# Design review: a minibinder for the molybdopterin synthase sulfur carrier subunit

A loop tyrosine, set among glutamates, a glutamine and an arginine, marks the binding site on the molybdopterin synthase sulfur carrier subunit. Beside that polar loop lies a hydrophobic surface of phenylalanine, isoleucine and alanine side chains.

Target sequence: MVPRCQVEILYFAKSAEITGVRSETISVPQEIKALQLWNEIETRHPGLADVRNQVIFAVRQEYVELGDQLLLLHSGDEIAIIPPISGG

Starting binder, a helical design of 79 residues: SLKEEARASVRRIASVLAEFGEQIVAAAKSANEKELRDFREYIEFMRKVLKNAKRKALKYGLDKEFAKDFEYIERLLNQ

Here is the predicted structure of the unmutated complex.
Amino acid sequence: MVPRCQVEILYFAKSAEITGVRSETISVPQEIKALQLWNEIETRHPGLADVRNQVIFAVRQEYVELGDQLLLLHSGDEIAIIPPISGG
Amino acid sequence: SLKEEARASVRRIASVLAEFGEQIVAAAKSANEKELRDFREYIEFMRKVLKNAKRKALKYGLDKEFAKDFEYIERLLNQ
Repeated sequence: MVPRCQVEILYFAKSAEITGVRSETISVPQEIKALQLWNEIETRHPGLADVRNQVIFAVRQEYVELGDQLLLLHSGDEIAIIPPISGG
Repeated sequence: SLKEEARASVRRIASVLAEFGEQIVAAAKSANEKELRDFREYIEFMRKVLKNAKRKALKYGLDKEFAKDFEYIERLLNQ
């Protein structure tokens, strides 16, 4: 059983419009791959698939590429979803 | 090598920040008050991301290589 923690997801610009909230707290495993964390967020908000390849994904204010990078998270950590501002 | 990986990382971060900053500047020209308030929050967050990118660049001896990129991004975020 992998321990879980409570992290705050911050949704910027279009991602806030897609989700309908500016932030939310979710429970996630403390050890999780970056892509898996994104997939859990996308599962909660399927519309985020539209911006997946364009967003800045930041953990504790550091850019993280979506992939197999293993993250070590702590309760209270901030995960930021920052899509491009203009749609085209 | 670790330095080459850091260089690629810093380059990608700088490119993303520059593009984002240019988008904010362009969008701000026609933004209403609500949008301007949102843009200020985005800028504050992106300044923190820039600060961390500068710290990484310095750690790996890349700060001079990216100095002009960082200066350009700062100009964008301070508008």

The binder's first helix meets the target's Ile56, Tyr63, Glu65 and Ile85, while its second runs from the target's Arg22 across Phe12 and Ile82 to Gln61. All structures and binding effects here are computed and would need experimental confirmation. Each mutant is made from the best design so far, the incumbent, and compared with it.

1. R12K replaces a first-helix arginine that lies against the target's Tyr63 and forms a salt bridge with Glu65. The binder with R12K is predicted to match the incumbent, so the starting design stays. Lysine keeps the tyrosine contact but loses the salt bridge, which suggests that this charge pair adds little.

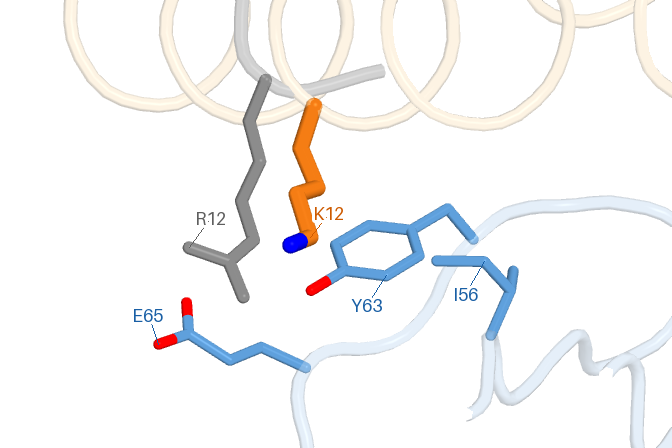
R12K, with the old side chain in gray, the new one in orange, and target residues Ile56, Tyr63 and Glu65 in blue. Dashes in these pictures mark polar contacts in a single prediction; the description keeps to bonds found in a majority of the models.

2. V16N puts a polar amide in place of a first-helix valine resting on the target's Ile56. In predicted binding, it is neither a gain nor a loss. The binder's Asn16 and Phe20 now meet the target's Tyr63, while the salt bridge to Glu65 opens. The altered contacts may roughly cancel.

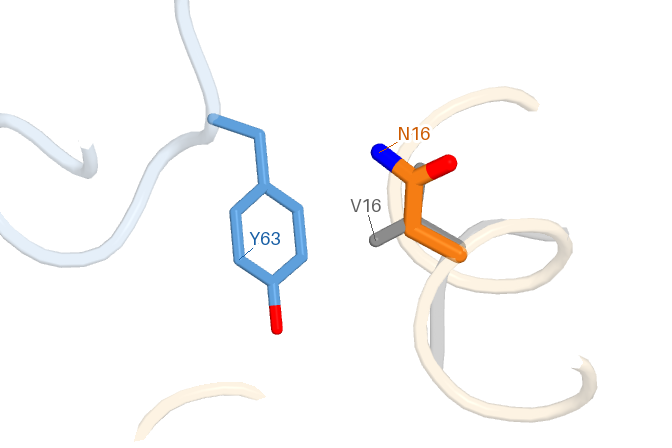
V16N beside target Tyr63, with the old binder laid onto the new pose.

3. E41Q removes the charge from a second-helix glutamate paired with the target's Arg22. The change is estimated to leave binding where it was. Glutamine gives up the salt bridge and only grazes the target's Phe12, so this charge pair also appears dispensable.

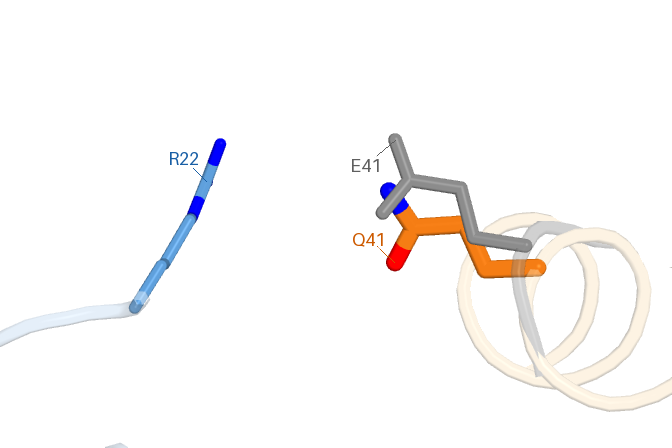
E41Q shown with target Arg22.

4. F20V shrinks a first-helix phenylalanine that brushes the target's Ile82 and Pro83. Versus the incumbent, the mutant is predicted to bind equally well. Valine makes only faint contact with the target's Ile56 and Ile85. Neither side chain is closely engaged, which may explain why the ring is not missed.

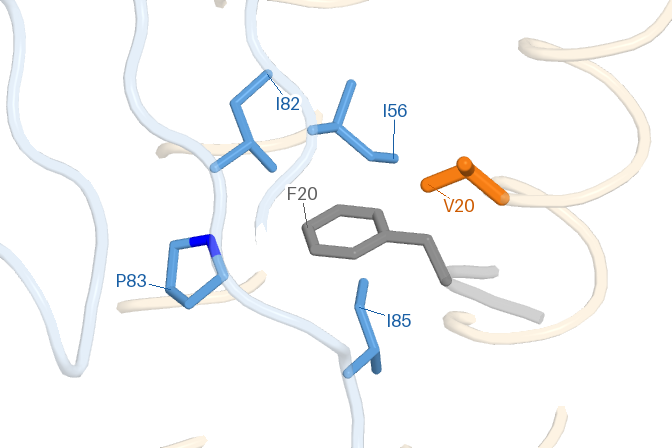
F20V among target residues Ile56, Ile82, Pro83 and Ile85.

5. A27G strips the methyl group from a first-helix alanine just within reach of the target's Ile85. Swapped into the incumbent, the change does not alter modelled binding. Glycine has no lasting contact with the target, but there was probably little to lose here.

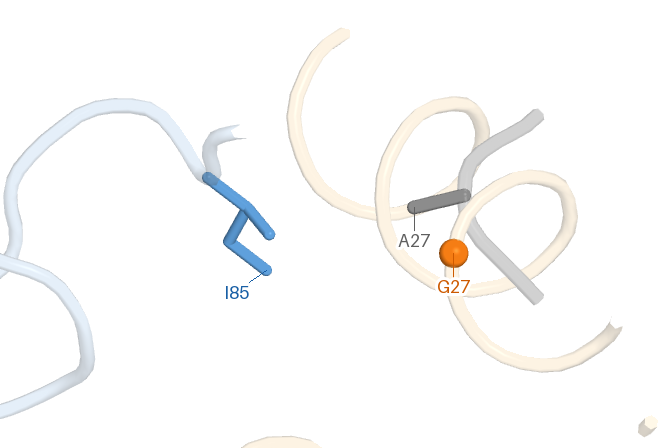
A27G shown with target Ile85.

6. K48Q exchanges a second-helix lysine lying against the target's Gln61 for a neutral amide. The variant is expected to bind on par with the incumbent. The new side chain keeps that contact, and the binder's Gln23 settles against the target's Ile85. The positive charge seems unnecessary.

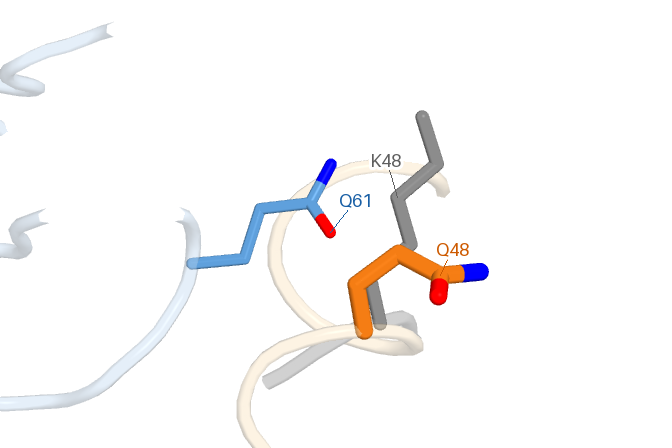
K48Q next to target Gln61.

7. N52R lengthens a second-helix residue that hydrogen-bonds to the backbone of the target's Gln61. The binder with N52R is predicted to equal the incumbent. Arginine bonds instead to the backbone of the target's Arg60 and lies along Gln61 and Glu62, while the binder's Arg12 loses its salt bridge. This looks like an even trade.

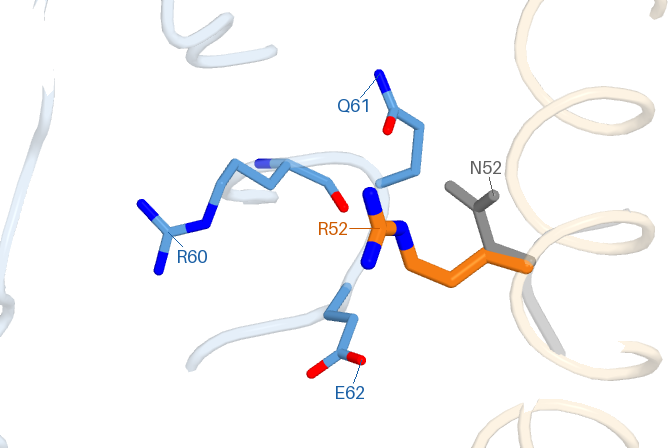
N52R with target Arg60, Gln61 and Glu62, the old binder laid onto the new pose.

8. V49R places a long, charged side chain where a second-helix valine touches the target's Gln61. In terms of predicted binding, this is a step backward, and valine stays. The mutant cannot be placed on the target with confidence, so no contacts are available to explain the loss. Arginine may simply be too bulky or too polar for this spot.

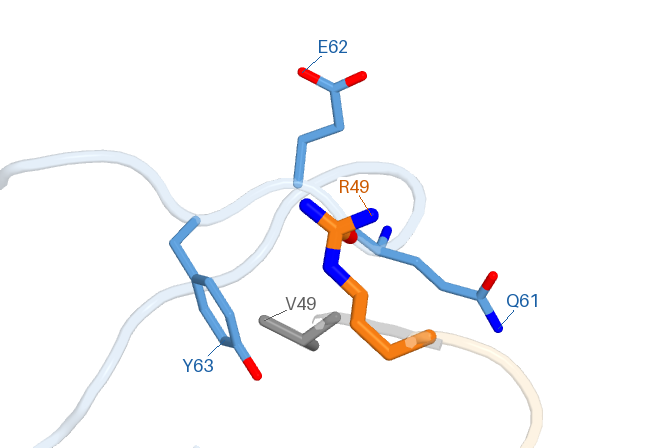
V49R shown with target Gln61, Glu62 and Tyr63.

9. N52E substitutes an acid for the asparagine bonded to the backbone of the target's Gln61. Estimated binding does not change. Glutamate still rests against Gln61, but the hydrogen bond is gone, as are the binder's Arg12 salt bridge and its Val16 contact with target Ile56. The contacts do not explain why these losses are tolerated.

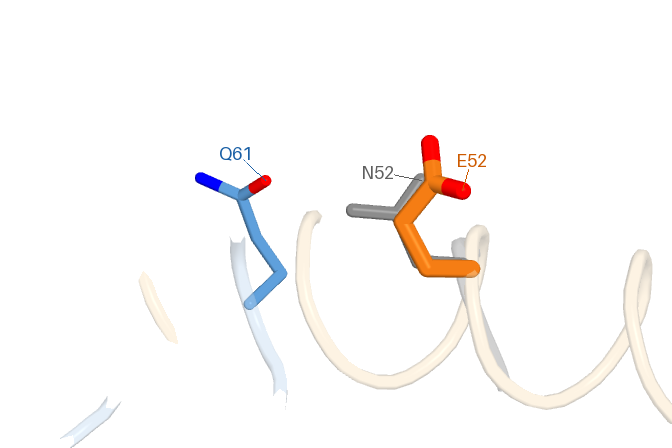
N52E beside target Gln61, with the old binder laid onto the new pose.

10. N52L makes the same asparagine hydrophobic, leaving no side-chain group to bond with the target's Gln61. Versus the incumbent, the mutant is computed to bind about as well. Leucine leans on Gln61. With arginine, glutamate and leucine all tolerated, binder position 52 appears indifferent to charge and hydrogen bonding.

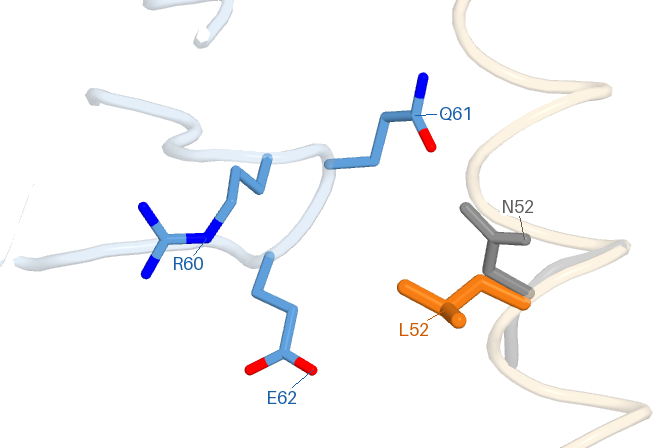
N52L with target Arg60, Gln61 and Glu62, the old binder laid onto the new pose.

11. I13Y introduces an aromatic ring at a first-helix isoleucine that skims the target's Tyr63. Placed in the incumbent, the change leaves predicted binding much the same. The new tyrosine reaches the target's Glu62, but the binder's Arg12 loses its salt bridge and Val16 leaves target Ile56, perhaps offsetting the added contact.

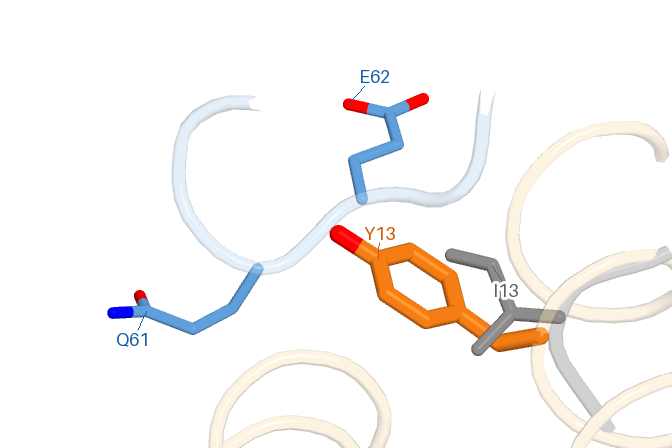
I13Y with target Gln61 and Glu62, the old binder laid onto the new pose.

12. Y42E puts an acid in place of a second-helix tyrosine that contacts the target's Phe12, Ala13 and Ile85. The variant is expected to bind far more strongly than the incumbent, and it takes over. Glutamate lies against the target's Phe12 and Ile82, and the binder's Gln23 gains contact with Ile85, although its Asp38 nears the like-charged target Glu17. These contacts do not readily explain so large a gain. One possibility is that removing the bulky ring lets the helices seat better.

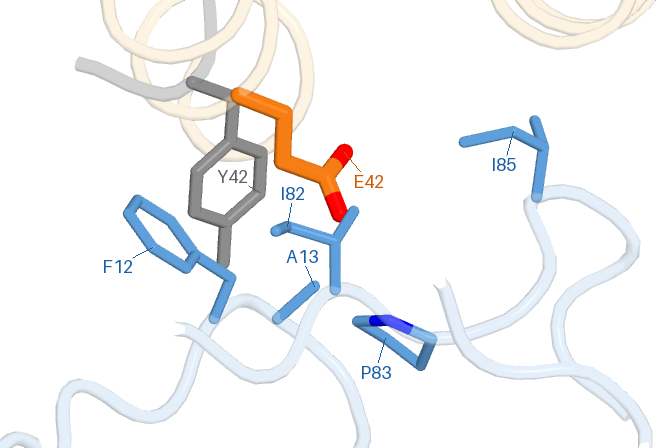
Y42E among target residues Phe12, Ala13, Ile82, Pro83 and Ile85.

13. F45Q, made with Y42E in place, replaces a second-helix phenylalanine nestled among the target's Phe12, Ala58, Gln61, Ala80 and Ile82. The binder with F45Q is predicted to match the incumbent, and phenylalanine stays. Glutamine retains contact with Phe12 and Ile82. The binder's Met46 loses its packing, while its Phe20 shifts from target Ile85 to Val55, Ile82 and Pro83, which may compensate.

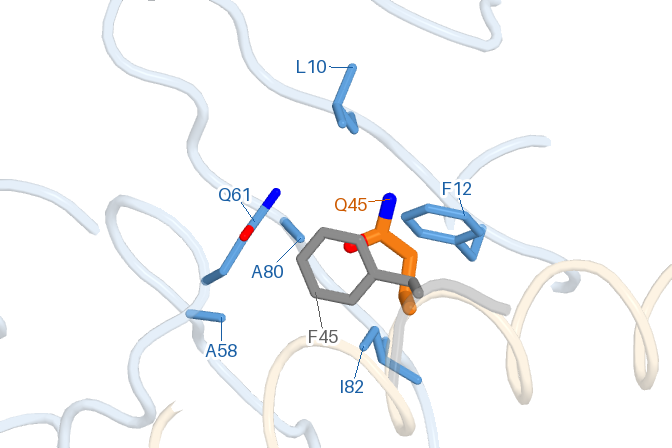
F45Q with target Leu10, Phe12, Ala58, Gln61, Ala80 and Ile82.

14. I13N brings a small amide to the first helix, where isoleucine now lightly touches the target's Glu62 and Tyr63. In predicted binding it is an improvement, and it is carried forward with Y42E. Asparagine fits against both residues and hydrogen-bonds to the Tyr63 backbone. The binder's Ser9 and Arg12 also engage target Glu62, and Arg12 bonds to the Tyr63 backbone too. This polar network plausibly outweighs the packing lost by the binder's Glu42 and Met46.

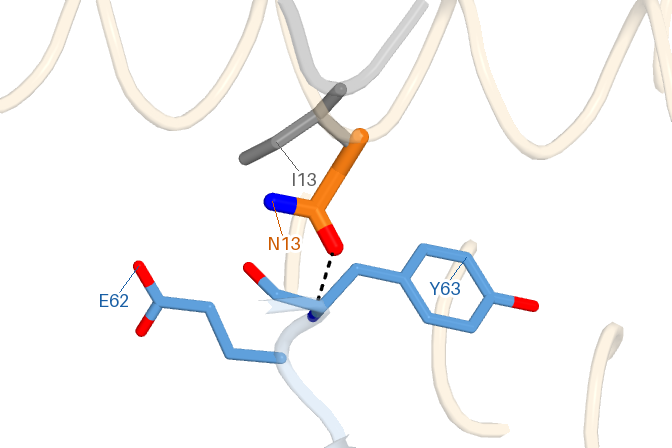
I13N beside target Glu62 and Tyr63.

15. N13L swaps that asparagine, bonded to the backbone of the target's Tyr63, for a nonpolar residue of similar size. The change is estimated to diminish binding greatly, so asparagine stays. Leucine still touches Tyr63, but the backbone bond disappears along with the new interactions of the binder's Ser9 and Arg12. Arg12 returns to target Glu65 and the binder's Met46 regains its packing, without making up the loss. The result supports a role for the amide in organizing the network.

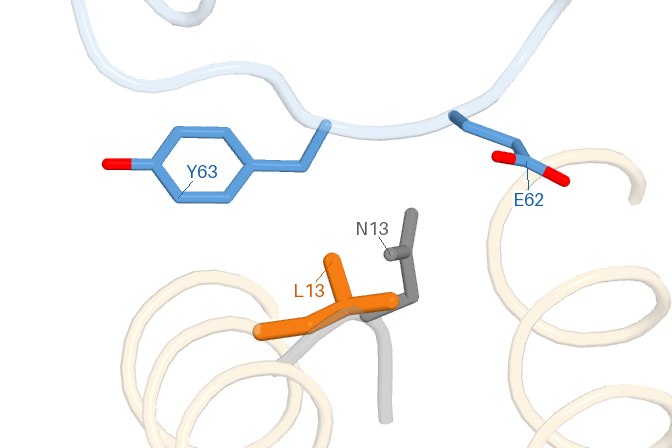
N13L beside target Glu62 and Tyr63.

16. A26E adds a negative charge at a first-helix alanine that has no consistent contact with the target. Versus the incumbent, the mutant is predicted to bind equally well and is not kept. Glutamate finds no partner either, as one would expect of a position outside the interface.

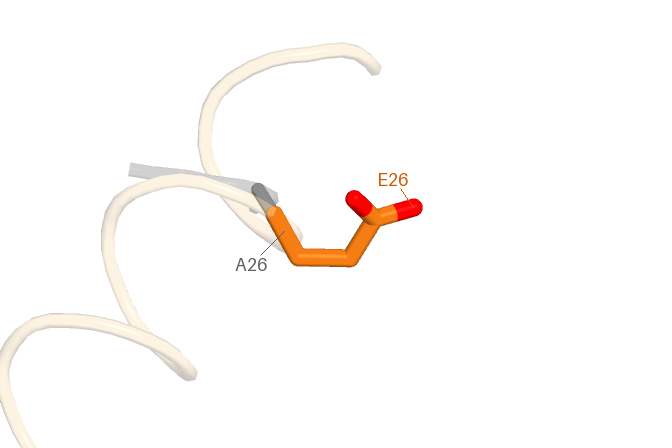
A26E, with no target residue near enough to be drawn.

17. F20R replaces the first-helix phenylalanine, which in this incumbent rests on the target's Ile56 and Ile82. Swapped in, the change boosts predicted binding and joins Y42E and I13N. Arginine lies along the target's Ile56 and Ile85 and hydrogen-bonds to the backbone of Pro83. The binder's Gln23 and Ile24 lose their packing against Ile85, and its Glu42 moves from target Phe12 to Ile82. Arginine probably suits this spot because its aliphatic stem covers hydrophobic surface while its tip reaches a backbone carbonyl.

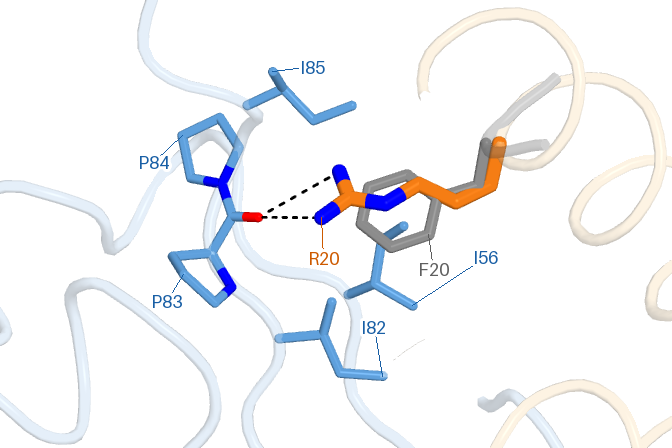
F20R among target residues Ile56, Ile82, Pro83, Pro84 and Ile85.

18. A67K puts a lysine on the third helix, at an alanine with no stable target contact. The variant is expected to bind on par with the incumbent and is not carried forward. Lysine likewise makes no lasting contact, presumably because this position lies away from the site.

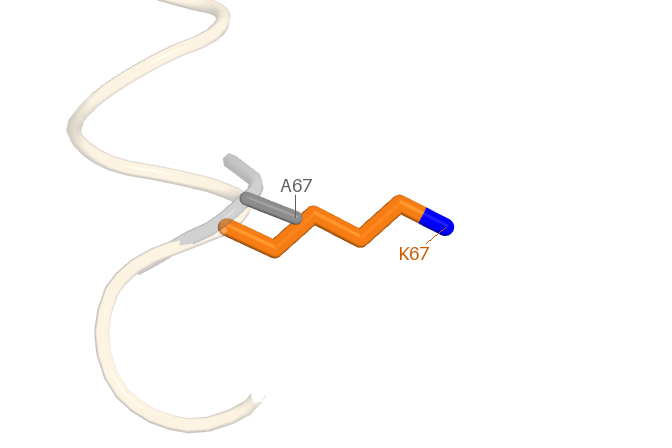
A67K, with no target residue near enough to be drawn.

19. A27I enlarges the first-helix alanine that grazes the target's Ile85. The binder with A27I is predicted to match the incumbent, so alanine stays. Isoleucine makes fuller contact with Ile85, but since glycine is also neutral in the starting design, packing at this position seems to count for little.

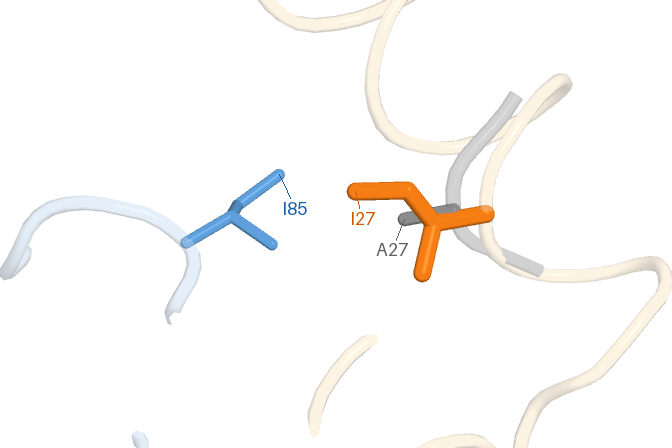
A27I shown with target Ile85.

The best design overall carries I13N, F20R and Y42E. It is predicted to bind far better than the starting binder, and its interface is modelled with confidence.

Final sequence: SLKEEARASVRRNASVLAERGEQIVAAAKSANEKELRDFREEIEFMRKVLKNAKRKALKYGLDKEFAKDFEYIERLLNQ

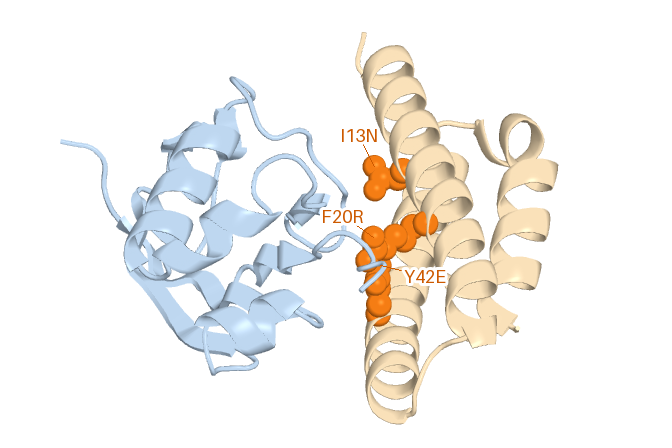
The whole final complex, with the target in pale blue, the binder in pale orange and the side chains that differ from the start as orange spheres.

The predictions favor a binder that hydrogen-bonds to the backbone of the target's loops while covering the hydrophobic surface between them. On the first helix, position 13 does best with asparagine, which bonds to target Tyr63 and appears to bring the binder's Ser9 and Arg12 onto the same loop. Position 20 favors arginine, long enough to cross target Ile56 and Ile85 and donate a hydrogen bond to Pro83. Between them, the binder's Val16 and Leu17 supply nonpolar contact with target Tyr63.

On the second helix, the predictions strongly favor glutamate over tyrosine at position 42, though whether size or charge is responsible remains open. Position 49, against target Gln61 and Tyr63, favors compact valine over arginine. The binder's Phe45 covers the strand surface around target Phe12 and Ile82, although glutamine is tolerated there.

The choices to avoid are arginine at binder position 49, a return to tyrosine at 42, and hydrophobic replacements for Asn13, especially leucine. The changes tried at binder positions 12, 16, 26, 27, 41, 48, 52 and 67 make little predicted difference, but most are tested only in the starting design. That tolerance may not carry over, particularly for Arg12, which in the final design bonds to the target's backbone.